# Side-chain replacements in a minibinder against arsenate reductase

The target is arsenate reductase from *Abyssicoccus albus*, or possibly one domain of it.

Target sequence: MMLKVYELKSCSTCKKAIKTLDDHDIPYERIDIRENPPTMDVLTHVIGLDDVDLDQMLNKRGNSYKELGLKEKLSDMAMTDVLKLMASDGMLIKRPFVYDGEQASFGFKESEFTNKWLNQ

The site spans target residues M40 to L54 and L74 to K84, with Y99, G101 and E102 alongside. It mixes hydrophobic side chains, charged groups and exposed backbone. The binder has 67 residues and meets it through helix 1, helix 3 and the loop before helix 3.

Starting binder: GEEMVDREVLEAILRRIAEKFYRSLPREELRELVEEFIERAPNFTVSEVKRLRREFREELIKRVRAR

The two are predicted to dock like this:
Amino acid sequence: MMLKVYELKSCSTCKKAIKTLDDHDIPYERIDIRENPPTMDVLTHVIGLDDVDLDQMLNKRGNSYKELGLKEKLSDMAMTDVLKLMASDGMLIKRPFVYDGEQASFGFKESEFTNKWLNQ
Amino acid sequence: GEEMVDREVLEAILRRIAEKFYRSLPREELRELVEEFIERAPNFTVSEVKRLRREFREELIKRVRAR
Repeated sequence: MMLKVYELKSCSTCKKAIKTLDDHDIPYERIDIRENPPTMDVLTHVIGLDDVDLDQMLNKRGNSYKELGLKEKLSDMAMTDVLKLMASDGMLIKRPFVYDGEQASFGFKESEFTNKWLNQ
Repeated sequence: GEEMVDREVLEAILRRIAEKFYRSLPREELRELVEEFIERAPNFTVSEVKRLRREFREELIKRVRAR
């Protein structure tokens, strides 16, 4: 599967990830995370990955996260409800979200990003 | 898209973990463990799903080591 990069054009962290992929000629599809958030099926698959947990998937600095009071509420919410929120509000998801059907990453730390996506 | 009920999300997560063990444990044993953990779940909150995910992986590793 080709890499899917869920991002926003105004996101500086997303720009860094895209530049890294471009510089290494890695093909990818850009998806506007607000207009087309990842589906429930995608999010359910990703939460099952060994190196991913829900905290890594969430944009905790975002207005949506804060306004919903998720810091206090998250642990007691049904997992399905949290995933549904993320699928209905892509601003809850940490950007960029990069996914190839097998692996996923959230945000951009150059060494971690390059180790995961460029050493193939 | 199709909406998932609470137990289906836990099932999907546990099945994904079990797939990593297909070469190490019998497929029927893995299927039975998935069903067992789902049946034991007191609820499907974020905290309980995290706990069950961890315990399920630990159980699989334990069974591999016992072989």

All structures and outcomes are computed, not measured, so each change in binding is a prediction. Every trial modifies the best design so far, called the template.

## Trial 1: D6→K/V46→S

The modelled interface deteriorates sharply, and the template stays. In the template, binder D6 hydrogen-bonds to target T80, while binder V46 nestles among target L54, L74, S75, M79 and V82 and forms a backbone hydrogen bond with M77. The variant has no reliable predicted placement. Small, polar serine probably suits that hydrophobic pocket poorly, but the charge reversal at position 6 may also contribute.

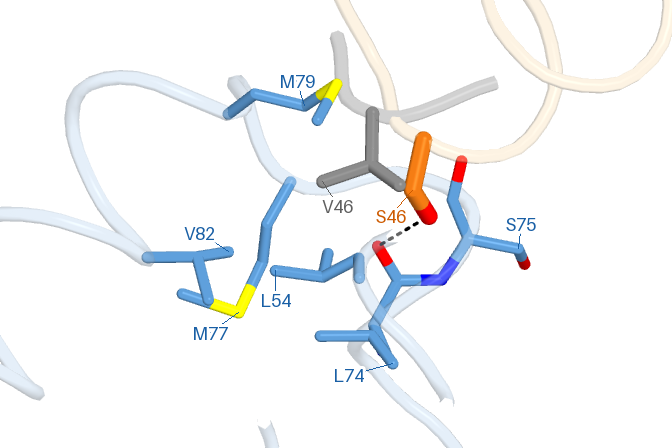
V46→S beside target L54, L74, M79 and V82, with the old side chain gray, the new one orange and target residues blue. In every panel, a dashed line is a polar contact in that particular model; a bond that most other predictions lack is treated as absent in the text.

## Trial 2: D6→E

The modelled interface is essentially unchanged, so D6 remains. The longer glutamate in helix 1 rests against target T80 instead of hydrogen-bonding to it, and binder R53 loses its bond to target I47. Neither bond seems essential here.

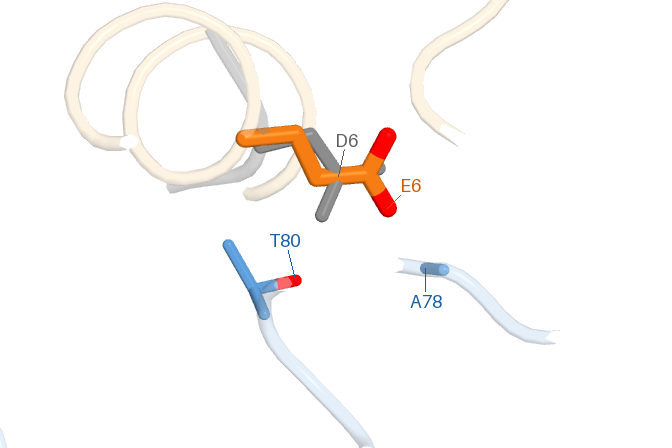
D6→E near target A78 and T80.

## Trial 3: D6→P/S47→M

This pair makes the modelled interface deteriorate and is dropped. Proline touches target T80 without aspartate's hydrogen bond. In helix 3, methionine keeps the backbone bond and packing with target S75 but lacks serine's side-chain bond. Proline might also strain helix 1, though the two replacements cannot be separated.

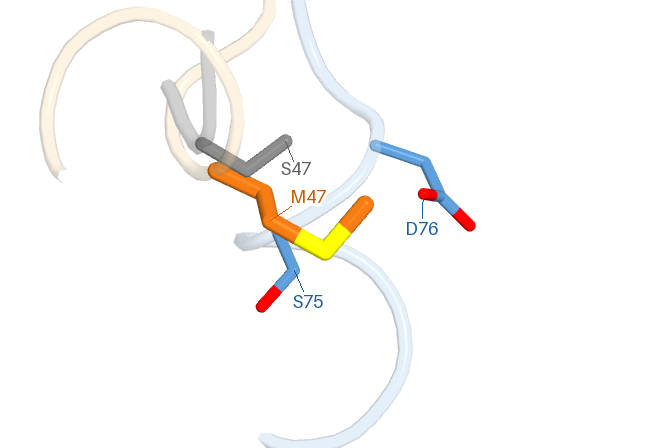
S47→M beside target S75 and D76.

## Trial 4: K50→M

The modelled interface improves, and this variant becomes the template. The binder's helix 3 lysine only grazed target D55, whereas methionine lies against target I47, D53 and M79. A flexible, uncharged chain probably suits this partly hydrophobic patch better, outweighing the loss of binder R53's bond to target L49.

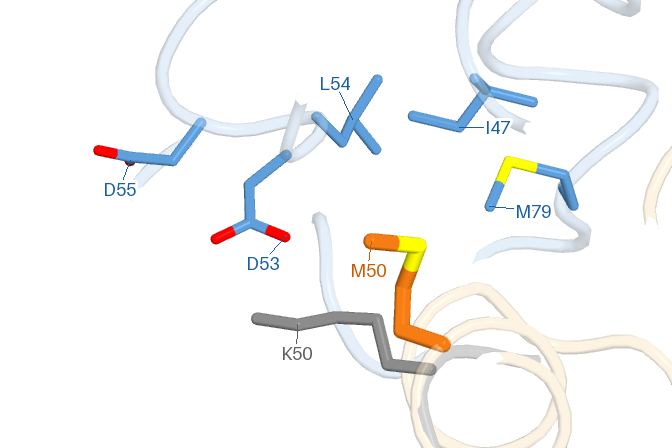
K50→M among target I47, D53, D55 and M79.

## Trial 5: R53→K

Little changes in the modelled interface, and R53 is kept. This helix 3 arginine donates hydrogen bonds to the backbone of target I47 and V52. Lysine does the same, also reaching target L49 and touching G48. Either positively charged donor appears to satisfy these carbonyls.

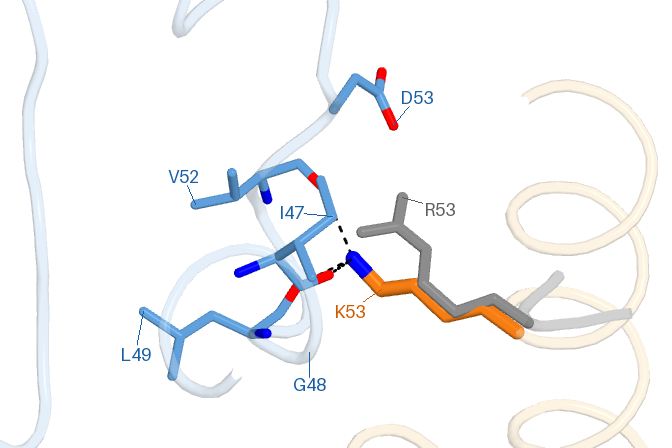
R53→K facing target I47, G48, L49 and V52.

## Trial 6: S47→A

The modelled interface holds steady, and the template keeps serine. Alanine gives up the hydroxyl's bond to the backbone of target S75 but preserves the packing and the bond between backbones. The hydroxyl looks dispensable, so its loss alone is unlikely to explain trial 3.

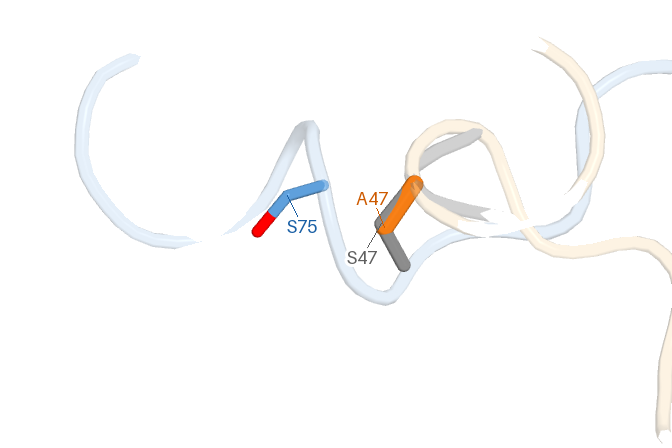
S47→A next to target S75.

## Trial 7: I13→A

Here the modelled interface deteriorates, and I13 stays. From helix 1, isoleucine leans on target I47, while alanine hardly reaches I47 or G48. Binder V9 gains contact with target M79 and binder R53 bonds to target L49 again, but these apparently cannot make up for the lost hydrophobic bulk.

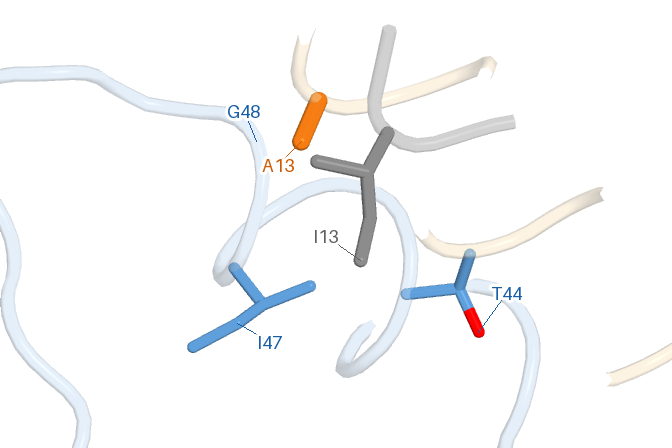
I13→A opposite target T44, I47 and G48.

## Trial 8: T45→S

No real change appears in the modelled interface, so T45 is retained. This binder loop threonine touches target D76 and M77. Serine, a methyl group smaller, touches only D76, suggesting that the M77 contact adds little.

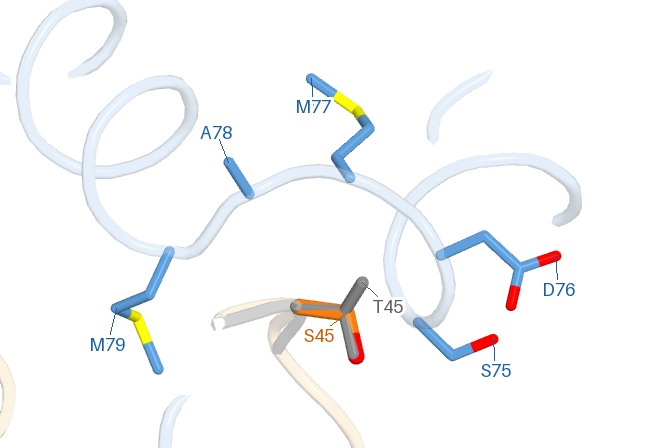
T45→S alongside target D76 and M77.

## Trial 9: N43→P/R53→K

The modelled interface stays level, and neither replacement is adopted. Binder loop position 43 has no lasting target contact as asparagine or proline. Lysine again bonds to the backbone of target I47, L49 and V52, and binder T45 slips off target M77 at no evident cost.

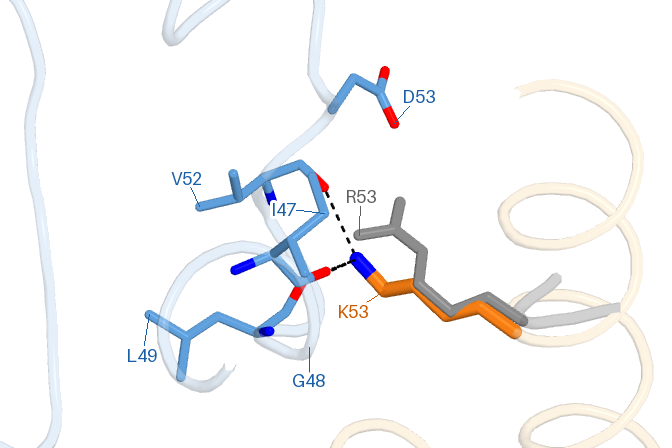
R53→K near the backbone of target I47, L49 and V52.

## Trial 10: F44→L/V49→F

A large deterioration of the modelled interface follows, and the template stands. Leucine keeps the binder loop's backbone bond to target M79. In helix 3, valine touched M79, and phenylalanine reaches target I47 as well. However, binder M50 leaves target D53 and M79 for L54, and binder T45 loses target M77. The new ring may crowd M50, or removing F44 may loosen the binder's own packing.

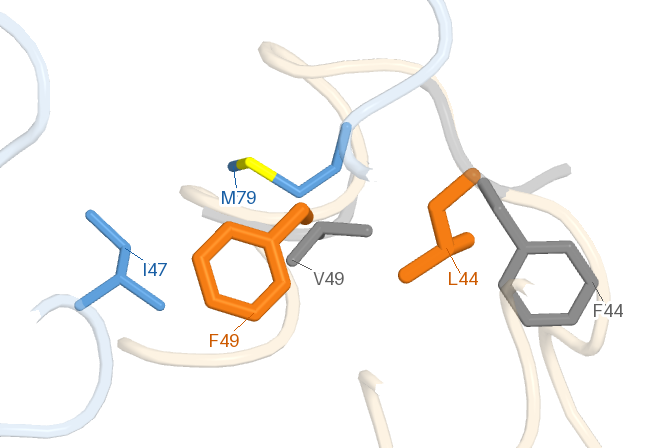
F44→L/V49→F beside target I47 and M79.

## Trial 11: R27→P

The modelled interface is much the same, and R27 stays. Neither arginine nor proline at this helix 2 position makes steady contact with the target, which fits the outcome.

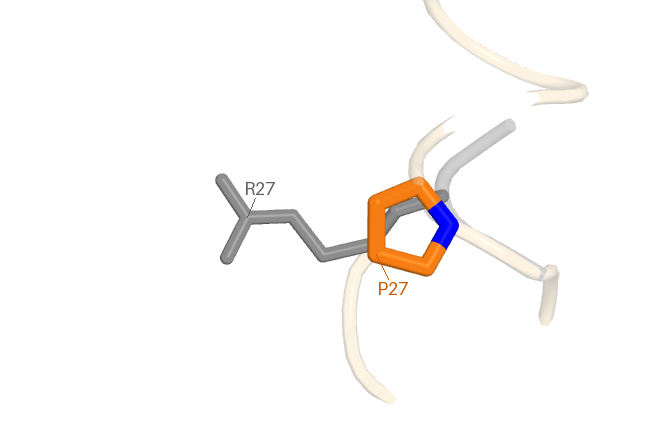
R27→P, with no target residue close enough to draw.

## Trial 12: E2→R/V5→E

With this pair the modelled interface improves, giving a new template. In helix 1, E2 had no steady partner, but arginine forms a salt bridge with target D81. Glutamate at position 5 keeps valine's contact with target T80 and adds a salt bridge to K84. Elsewhere, binder R53 gains packing on target I47, while binder D6, T45 and M50 lose packing on target T80, M77 and I47, respectively. Matching charges probably explain the gain, though neither replacement is tested alone.

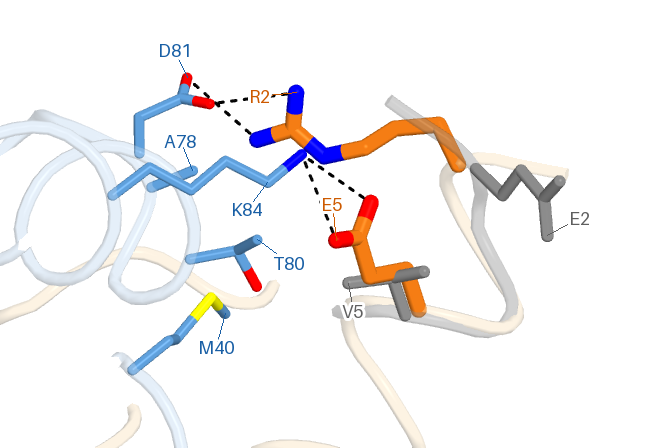
E2→R/V5→E facing target T80, D81 and K84.

## Trial 13: R57→I

The modelled interface barely moves, so R57 remains. Isoleucine in helix 3 still touches target D50 but cannot form arginine's salt bridge to it. That charge pair seems to contribute little, perhaps because water competes for it.

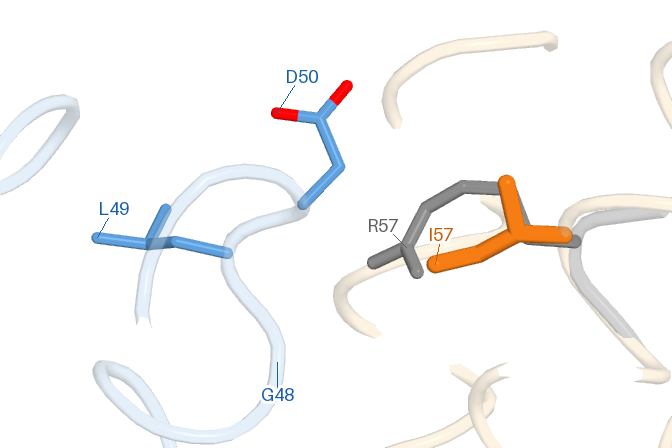
R57→I next to target D50.

## Trial 14: S47→A

On the current template, this replacement leaves the modelled interface about the same and is not kept. As in trial 6, alanine loses the side-chain bond to target S75 while the backbone bond and packing persist.

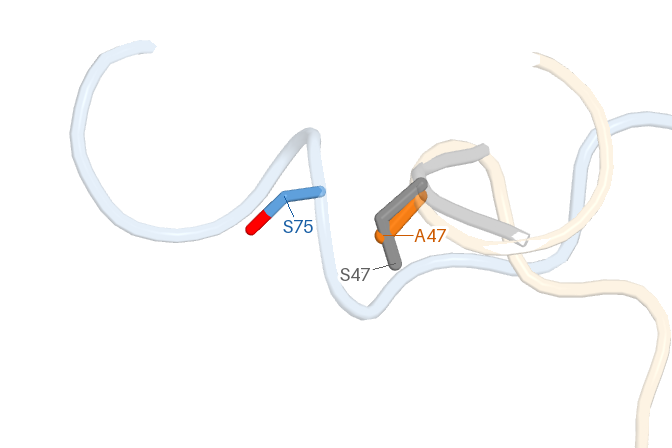
S47→A against target S75.

## Trial 15: E35→Q/P42→L

The modelled interface shows no clear difference, and the template is unchanged. Binder positions 35, in helix 2, and 42, in the following loop, have no consistent target contact before or after.

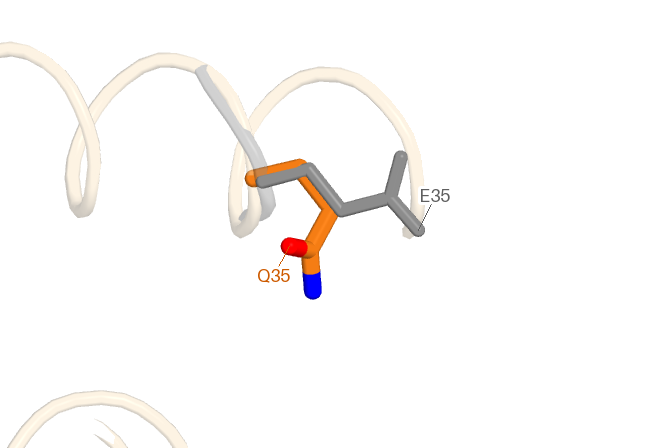
E35→Q, with no target residue within drawing range.

## Trial 16: K20→E/V49→L

The modelled interface deteriorates, and both replacements are discarded. In helix 1, K20 brushed target E102, whereas glutamate sits loosely near target G48 and D50. Leucine touches target M79 as valine did. Binder M50 regains target I47, but binder I17 and R53 lose packing on target G48 and I47, respectively. Repulsion from the acidic surface or extra bulk at position 49 could be responsible.

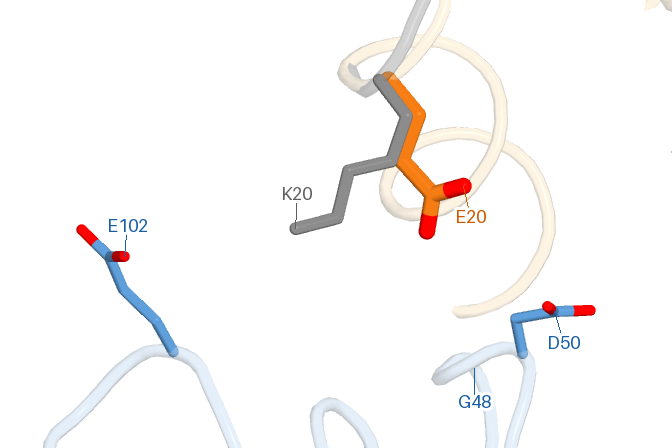
K20→E near target G48, D50 and E102.

## The final design

The best design is the template from trial 12, carrying E2→R/V5→E/K50→M. Its modelled interface is much better than the starting one and is predicted with confidence.

Final binder: GREMEDREVLEAILRRIAEKFYRSLPREELRELVEEFIERAPNFTVSEVMRLRREFREELIKRVRAR

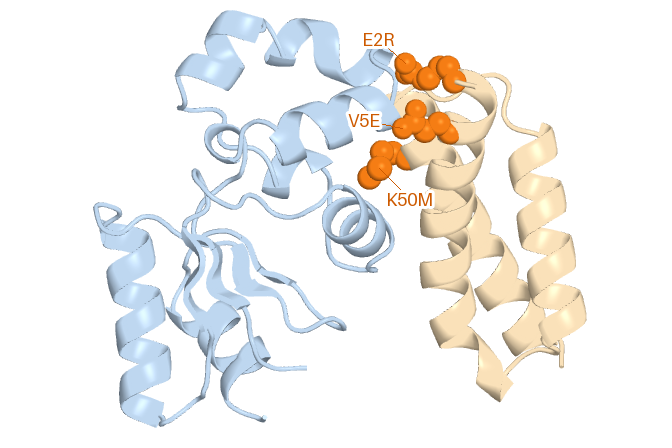
The whole final complex, with the target pale blue, the binder pale orange and the side chains that differ from the start as orange spheres.

## What this target wants from a binder

The predictions favor a hydrophobic center: binder V46 in the pocket of target L54, L74, M79 and V82, a substantial side chain like I13 against target I47, and methionine at binder position 50 beside target M79. Around it, binder F44, V46 and S47 form backbone bonds with target M79, M77 and S75, and arginine or lysine at binder position 53 meets the target's I47 to V52 backbone. At the edge, the predictions favor binder R2 and E5 together, opposite target D81 and K84.

Binder positions 6, 45, 47 and 57 tolerate glutamate, serine, alanine and isoleucine, respectively. The predictions argue against shrinking binder I13. They also suggest avoiding a polar residue at binder position 46, lysine or proline at 6, methionine at 47, leucine at 44, an acid at 20 and larger side chains at 49, although each of these is seen only alongside another replacement.